The target was a PIN domain-containing protein from unclassified Betaproteobacteria.

Target sequence: MPPALVLDCSVALAWYLEGESTDFTDSLLHAIPRLEIWVPTIWVLEFSNALFAAERRRRISAAERAQIVGQASLHSLNVDPHVMSLRQADEMSGQHNLTPYDAAYFELAQRRRLPLATLDAALVKAARAAKLPLLTDSSLFPEK

Starting minibinder: SALEIEKKEKFVELYDYGAEVRKLKKEMREAGGVNAEDYQRQIDALNAIMATLEAEQRALQVQIDAAQ

Backbone model:
């Protein structure tokens, strides 16, 4: 049974935006054939928004953004259909000191009992405080 | 399934070529027009390879859908 994880948008962006990759994100990318990846419904909007922000800052061109979108659209992602109620979003965000967008990843990882892959310091801090497993062990993604 | 693994392997291969294309486009911009034709030839060659892999990935998806 392939290991499963919740993928924070920050890790996916690190695959496409220059200067954000780490040994961890590269290892995770090349381990994709052996993984099941879960994301909340807001992943698409968050990823798209980040690319437009990068374009506004002239970090990428419109053509580069389109190329990245074309490649990223081919990810085999499991989109969890759960949408937090307003009350749930408020409670999760306040309890864990997260934005509601980050809380969606945290909630998904907690509910499905999956490790969270993230570069976001707020998510790392919240996961550690709540003892939610973080995917930090590259041995789960051996080279071929 | 074996087909799903193969599709994901094609995705990683596509990613690797796409990353090289992004690298070459950046180098071409930084070169300010020097060797632009050579950069463009390399990019075009990589894009052609990627188009083939995308077609193969679509064919794999058809097989996956058929196998349920």
């Amino acid at each position: 049974m392939p290991p499963a994880l919740v993928l924070d948008c920050s890790v996916a962006l690190a695959w496409y935006l220059e200067g954000e990759s780490t040994d961890f994100t590269d290892s995770l990318l090349h381990a994709i054939p052996r993984l099941e990846i879960w994301v909340p419904t807001i992943w698409v909007l968050e990823f798209s928004n980040a690319l437009f922000a990068a374009e506004r800052r002239r970090r990428i061109s419109a053509a580069e953004r389109a190329q990245i979108v074309g490649q990223a659209s081919l990810h085999s992602l499991n989109v969890d259909p759960h949408v937090m109620s307003l009350r749930q979003a408020d409670e999760m965000s306040g309890q864990h000191n997260l934005t509601p967008y980050d809380a969606a990843y945290f909630e998904l990882a907690q509910r499905r009992r999956l490790p969270l892959a993230t570069l976001d310091a707020a998510l790392v801090k919240a996961a550690r405080a709540a003892k939610l497993p973080l995917l930090t062990d590259s041995s789960l993604f051996p080279e071929k | 399934s074996a087909l799903e693994i193969e599709k994901k392997e094609k995705f990683v291969e596509l990613y690797d070529y796409g990353a090289e294309v992004r690298k070459l486009k950046k180098e071409m911009r930084e070169a300010g027009g020097v060797n632009a034709e050579d950069y463009q030839r390399q990019i075009d060659a990589l894009n052609a390879i990627m188009a083939t892999l995308e077609a193969e990935q679509r064919a794999l998806q058809v097989q996956i859908d058929a196998a349920q």

Nothing here was measured; every structure and every outcome is a computed prediction.

Step 1 made I5N/V12T in the binder's first helix. I5 only grazed target P33, while V12 rested against target H30 and P33. The predicted consequence was weaker binding than the starting design, which was kept. N5 still grazed the proline, but T12 lost it, perhaps because a hydroxyl suits that nonpolar ring less well than a methyl.

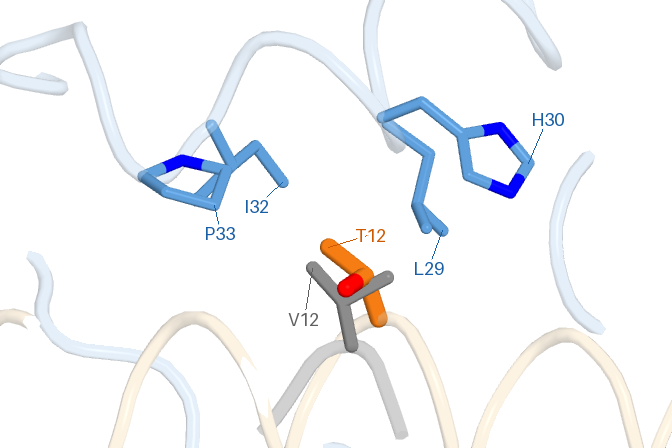
V12T is shown near target L29, H30, I32 and P33, with the old side chain gray, the new one orange and the target's residues blue. Only one of the repeated predictions is pictured each time, with dashes for its possible hydrogen bonds; only those that persist from model to model count as bonds in the text.

Step 2 tried F11R/R29K. Binder F11 lay against target I32, L74 and H75, and R29 formed a salt bridge with target E64. Versus the starting design, this was predicted to be a much weaker binder. It could not be placed reliably on the target. Since lysine preserves the charge at position 29, the likelier cause was putting arginine into a largely hydrophobic site.

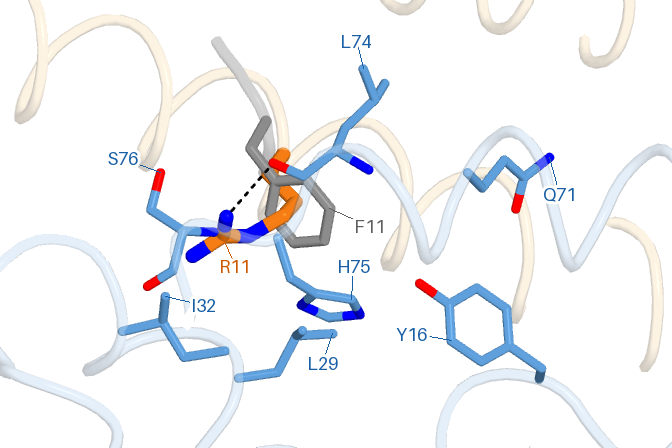
F11R is shown with target I32, L74 and H75.

Step 3 introduced K26I/M50E. Binder K26 made a salt bridge with target E18, and M50, in the second helix, brushed target Q71. In the model, the variant held the target about as firmly, and it was not adopted. I26 gave up the salt bridge and E50 hydrogen-bonded to target Q71, so the changes may have cancelled or may each have mattered little.

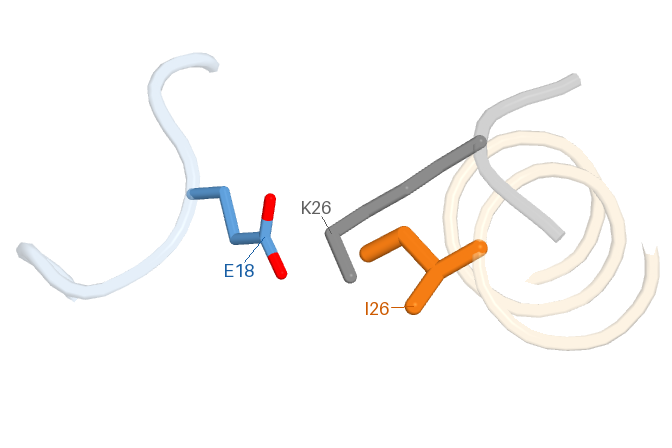
K26I is shown beside target E18.

Step 4, V12Q/K26Y/R29H, replaced the valine on target H30 and P33 along with the salt-bridge partners of target E18 and E64. By the model's account, this likely diminished binding greatly. No dependable bound structure emerged, so the cost of a polar residue at position 12 could not be separated from that of losing the positive charges.

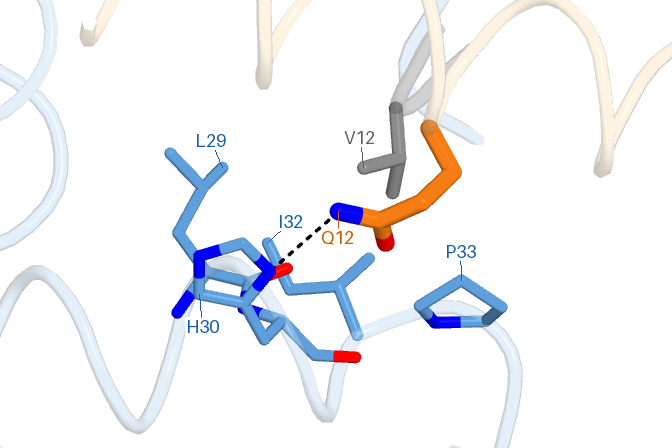
V12Q is shown among target L29, H30, I32 and P33.

Step 5 combined F11S/V21H, changing the ring that met target I32, L74 and H75 and a valine that skimmed target Q67. The predicted outcome was a large loss of affinity. The binder's placement was uncertain, but serine is plausibly too small and polar to cover the phenylalanine's site.

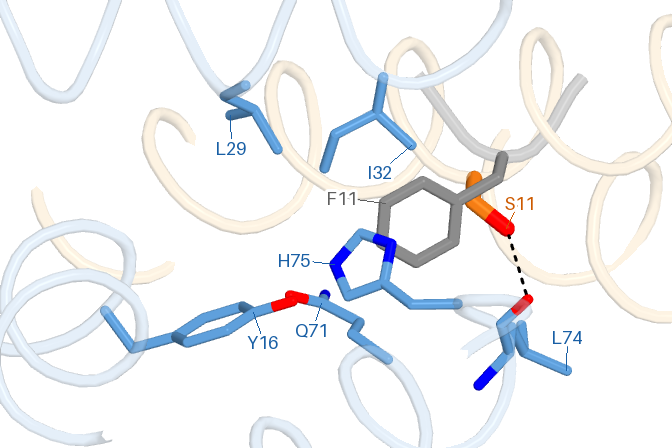
F11S is shown facing target I32, L74 and H75.

Step 6 enlarged two side chains with V12Y/Y15W. Binder V12 touched target H30 and P33; binder Y15 touched target W15, Y16 and L29 and hydrogen-bonded to that tryptophan's backbone. The computed verdict was strongly detrimental. There was no trustworthy complex to inspect, though the added bulk may have crowded the helix away from the target.

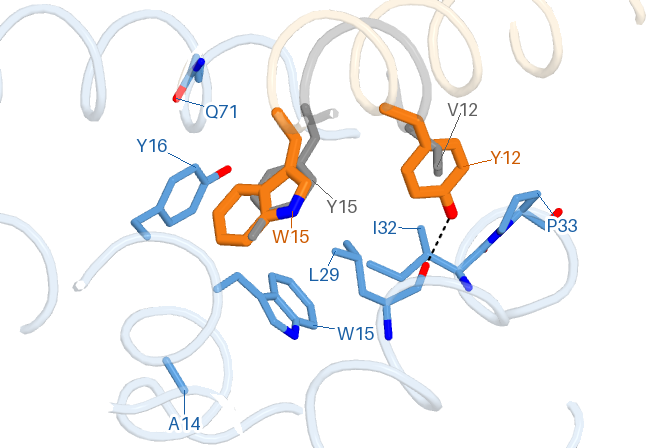
V12Y/Y15W is shown with target W15, Y16, L29, I32 and P33.

Step 7 made G18A/Q57L, still from the starting design. Binder G18 lightly touched target Q67 and Q71, and Q57, in the second helix, leaned on target L74. Predicted binding improved, making this the best design so far. L57 stayed on target L74, A18 grazed target Q71, and binder K7 gained hydrogen bonds to target S76 and the L74 backbone. Leucine probably suits its hydrophobic neighbour better, and alanine favors a helix more than glycine does; either could account for the gain.

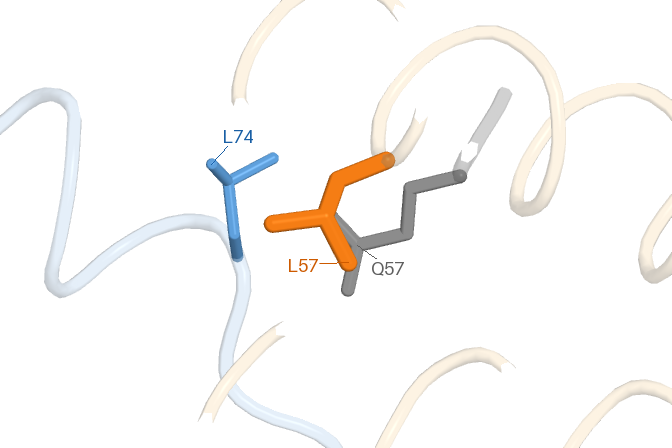
Q57L is shown beside target L74.

Step 8 tried Y15I/A59V. Binder Y15 now touched target W15 and L29, retaining its hydrogen bond, while A59 had no lasting target contact. Versus the step 7 design, the variant was modelled as the stronger binder, and both mutations were carried forward. I15 gave up the hydrogen bond but nestled against target W15, Y16 and L29, and binder V12 reached target I32. A compact hydrophobic residue may have seated the helix better, although A59V was not tested separately.

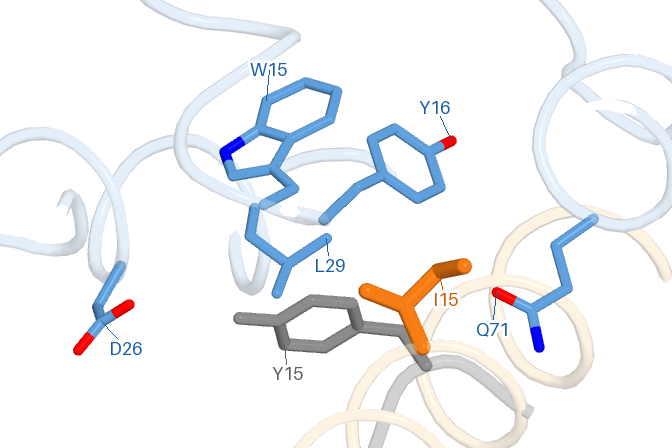
Y15I is shown with target W15, Y16 and L29.

Step 9 introduced K8F/E9L. Binder K8 lay along target I32, P33 and S76, hydrogen-bonded to the target's L35 backbone and paired with its E36; binder E9 touched target P33. With these mutations, the binder was predicted to hold the target far less firmly, and they were dropped. Both new residues preserved the packing, but F8 made none of lysine's polar interactions, the probable source of the loss.

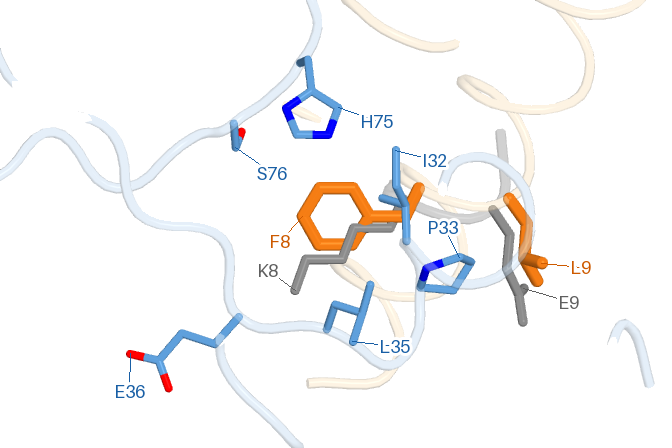
K8F/E9L is shown with target I32, P33, L35, E36 and S76.

Step 10, K8M/V12T/M50E, changed the same lysine, the valine now touching target L29, H30, I32 and P33, and a methionine grazing target Q67 and Q71. The model indicated that this likely diminished binding sharply. M8 packed but lost the links to target L35 and E36, and T12 lost target I32. A hydrogen bond from E50 to target Q71 apparently could not compensate.

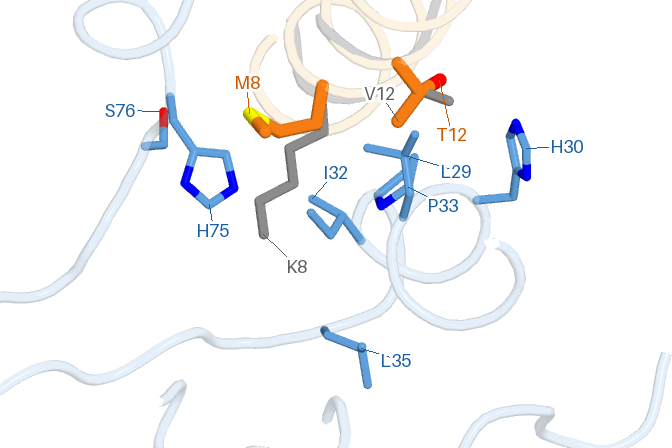
K8M/V12T is shown with target L29, H30, I32, P33 and L35.

Step 11 made V12I/I15A. Binder V12 covered target L29, H30, I32 and P33, and I15 covered target W15, Y16 and L29. The prediction was a large drop in affinity, with no reliable binding arrangement. Alanine probably left the aromatic patch underfilled, and the extra carbon at position 12 may also have fitted poorly.

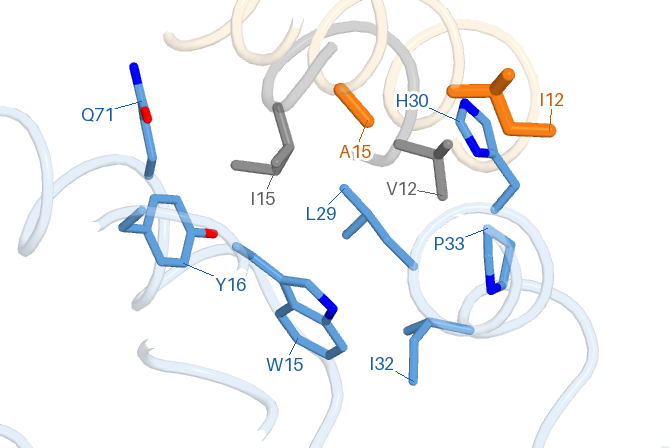
V12I/I15A is shown with target W15, Y16, L29, H30, I32 and P33.

Step 12 tried F11L/V12M/N47H. Binder F11 and V12 both touched target I32 among their neighbours, while N47 brushed target Q67. The variant's computed verdict was detrimental. L11 met target Q71, L74 and H75, M12 met target L29, H30 and P33, and H47 made no stable contact. With target I32 lost from both positions, shape seemed to matter as well as hydrophobicity.

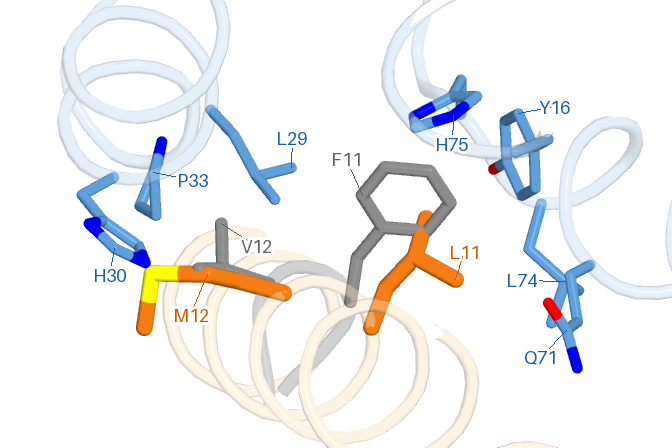
F11L/V12M is shown with target L29, H30, P33, Q71, L74 and H75.

Step 13 introduced L14W/I15E/E54L. Binder L14 rested on target Q71, I15 on target W15, Y16 and L29, and E54 on target L74. Modelled binding worsened greatly, and the variant's position on the target was unresolved. A carboxylate in the hydrophobic site of position 15 was a likely cause, though the bulky tryptophan could have contributed.

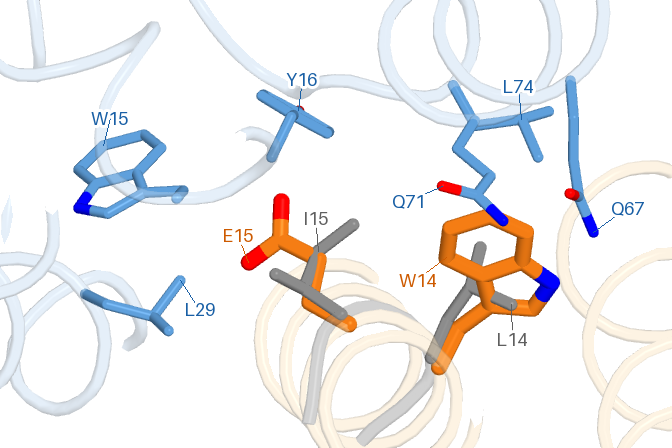
L14W/I15E is laid onto the earlier design's pose, near target W15, Y16, L29 and Q71.

Step 14 made I5N/D16H. Binder I5 skimmed target P33, and D16 hydrogen-bonded to target H30. Versus the best design so far, still that of step 8, this was expected to be the weaker binder. H16 lost the hydrogen bond and merely brushed target L29. That may explain the result, but I5N, despite unchanged contacts, also appeared in the unfavorable first step.

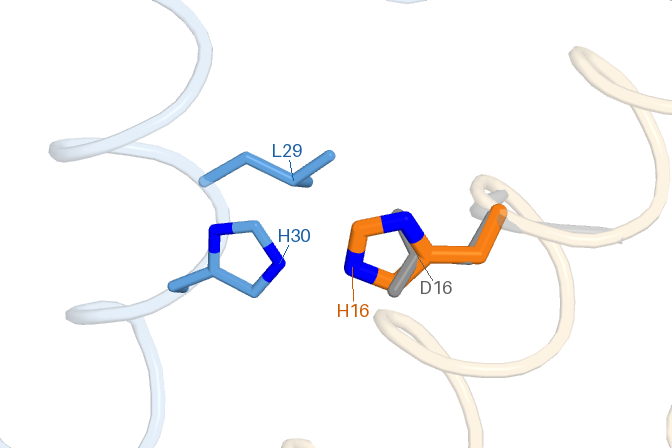
D16H is shown beside target L29 and H30.

Step 15 tried E9Q/F11I, where E9 had touched target P33 and F11 target I32, L74 and H75. In the prediction, the binder held the target less firmly. Q9 kept its contact, but I11 no longer reached target I32, and binder K8 lost its salt bridge. As with leucine, a smaller aliphatic side chain seemed unable to span the ring's site.

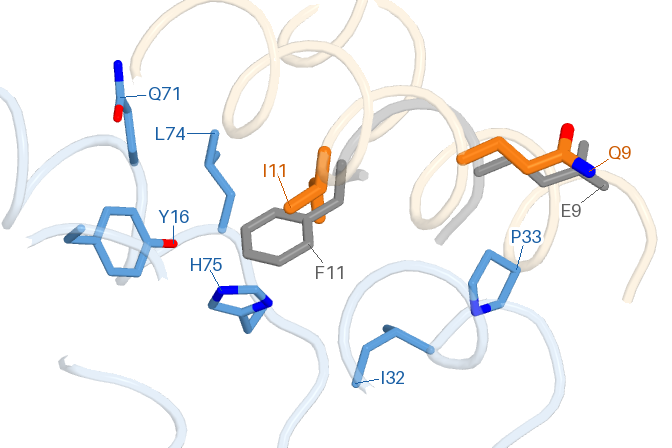
E9Q/F11I is shown with target I32, P33, L74 and H75.

Step 16 combined E9P/Y17A/D65E. Binder E9 sat against target P33, whereas Y17 and D65 had no persistent target contacts. According to the model, the combination likely enhanced binding, and it became the best design so far. P9 remained on target P33, binder E4 and K7 gained hydrogen bonds to target S76, and I15 lost target W15. Proline usually disrupts a helix but may have usefully adjusted this one near its start. The contacts did not reveal which mutation helped.

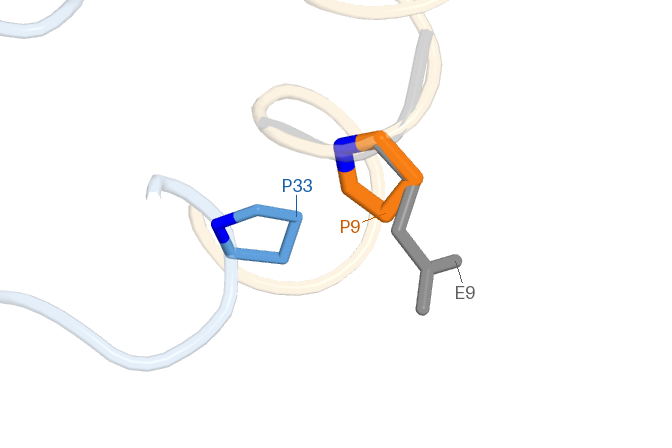
E9P is shown beside target P33.

Step 17 made K8L/Q61M. Binder K8 touched target I32 and P33 and had polar links to target L35 and E36; Q61 grazed target S73 and L74. The predicted outcome was a steep loss of affinity relative to step 16. M61 settled on target L74, while L8 kept only the packing, again suggesting that lysine's charged tip mattered.

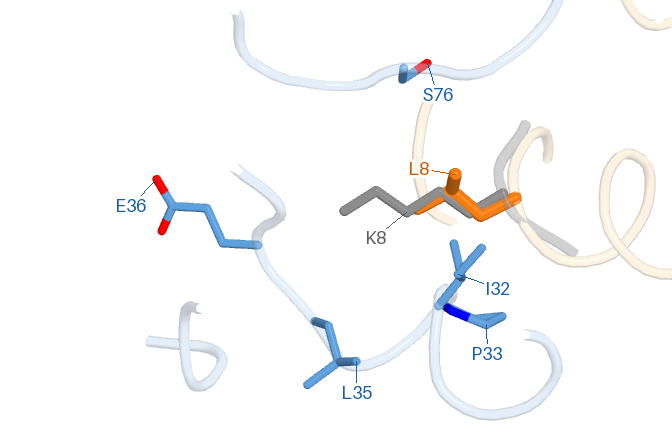
K8L is shown with target I32, P33, L35 and E36.

Step 18 introduced R22Y/L57A/R58E. Binder R22 hydrogen-bonded to the backbone of target W15 and Y16 and leaned on the latter; L57 rested on target L74, which R58 brushed. The modelled verdict was heavily detrimental. Y22 lay against target E18 instead, A57 and E58 both touched target L74, and binder K8 lost its salt bridge. Losing arginine's backbone bonds probably hurt, as may shrinking the leucine.

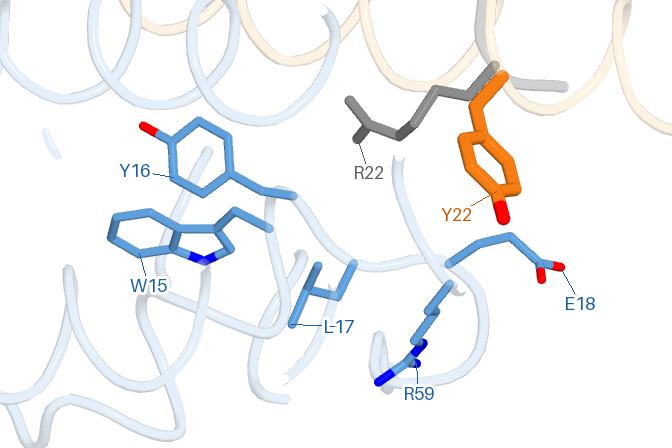
R22Y is shown with target W15, Y16 and E18.

Step 19 tried K8R/V12F, changing the lysine linked to target L35 and E36 and the valine on target L29, H30, I32 and P33. The predicted consequence was much weaker binding, and the variant was set aside. R8 only grazed target P33, F12 kept only target H30, and neighbouring F11 lost target I32. The larger ring may have wedged the helix away, so arginine itself could not be judged.

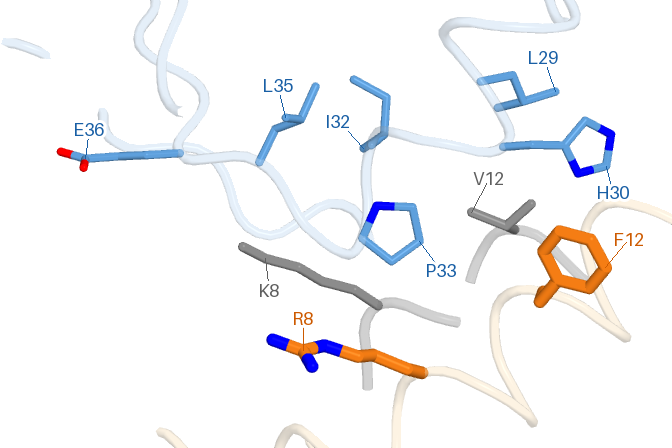
K8R/V12F is shown with target H30, I32, P33, L35 and E36.

The best design overall came from step 16. It carried E9P/Y15I/Y17A/G18A/Q57L/A59V/D65E and was predicted to bind far better than the starting design, with a confidently modelled interface.

Final sequence: SALEIEKKPKFVELIDAAAEVRKLKKEMREAGGVNAEDYQRQIDALNAIMATLEAELRVLQVQIEAAQ

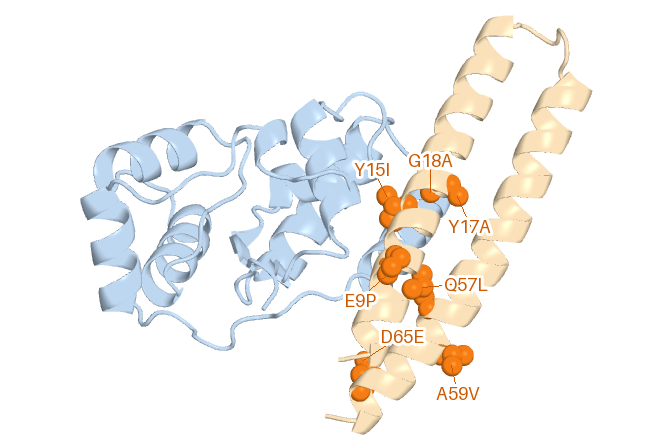
The final complex is shown with the target pale blue, the binder pale orange and the side chains that differ from the start as orange spheres.

Against this target, the predictions favor a closely fitted hydrophobic face on the binder's first helix: phenylalanine at 11 spanning target I32, L74 and H75, a small valine at 12 against target L29, H30, I32 and P33, and isoleucine at 15 on target Y16 and L29. Around it they favor polar anchors, with K8 reaching target E36 and the L35 backbone, D16 bonding to target H30, and R22 bonding to the backbone of target W15 and Y16. On the second helix, leucine at 57 suits target L74. Binder P9 and A18 belonged to favorable combinations, and positions 26 and 50 tolerated a joint change.

The predictions argue against a purely hydrophobic residue at binder position 8, a smaller or charged one at 11, a polar or larger one at 12, and a tiny, acidic or very bulky one at 15. Because every step changed several residues, each of these preferences remains an inference from combinations.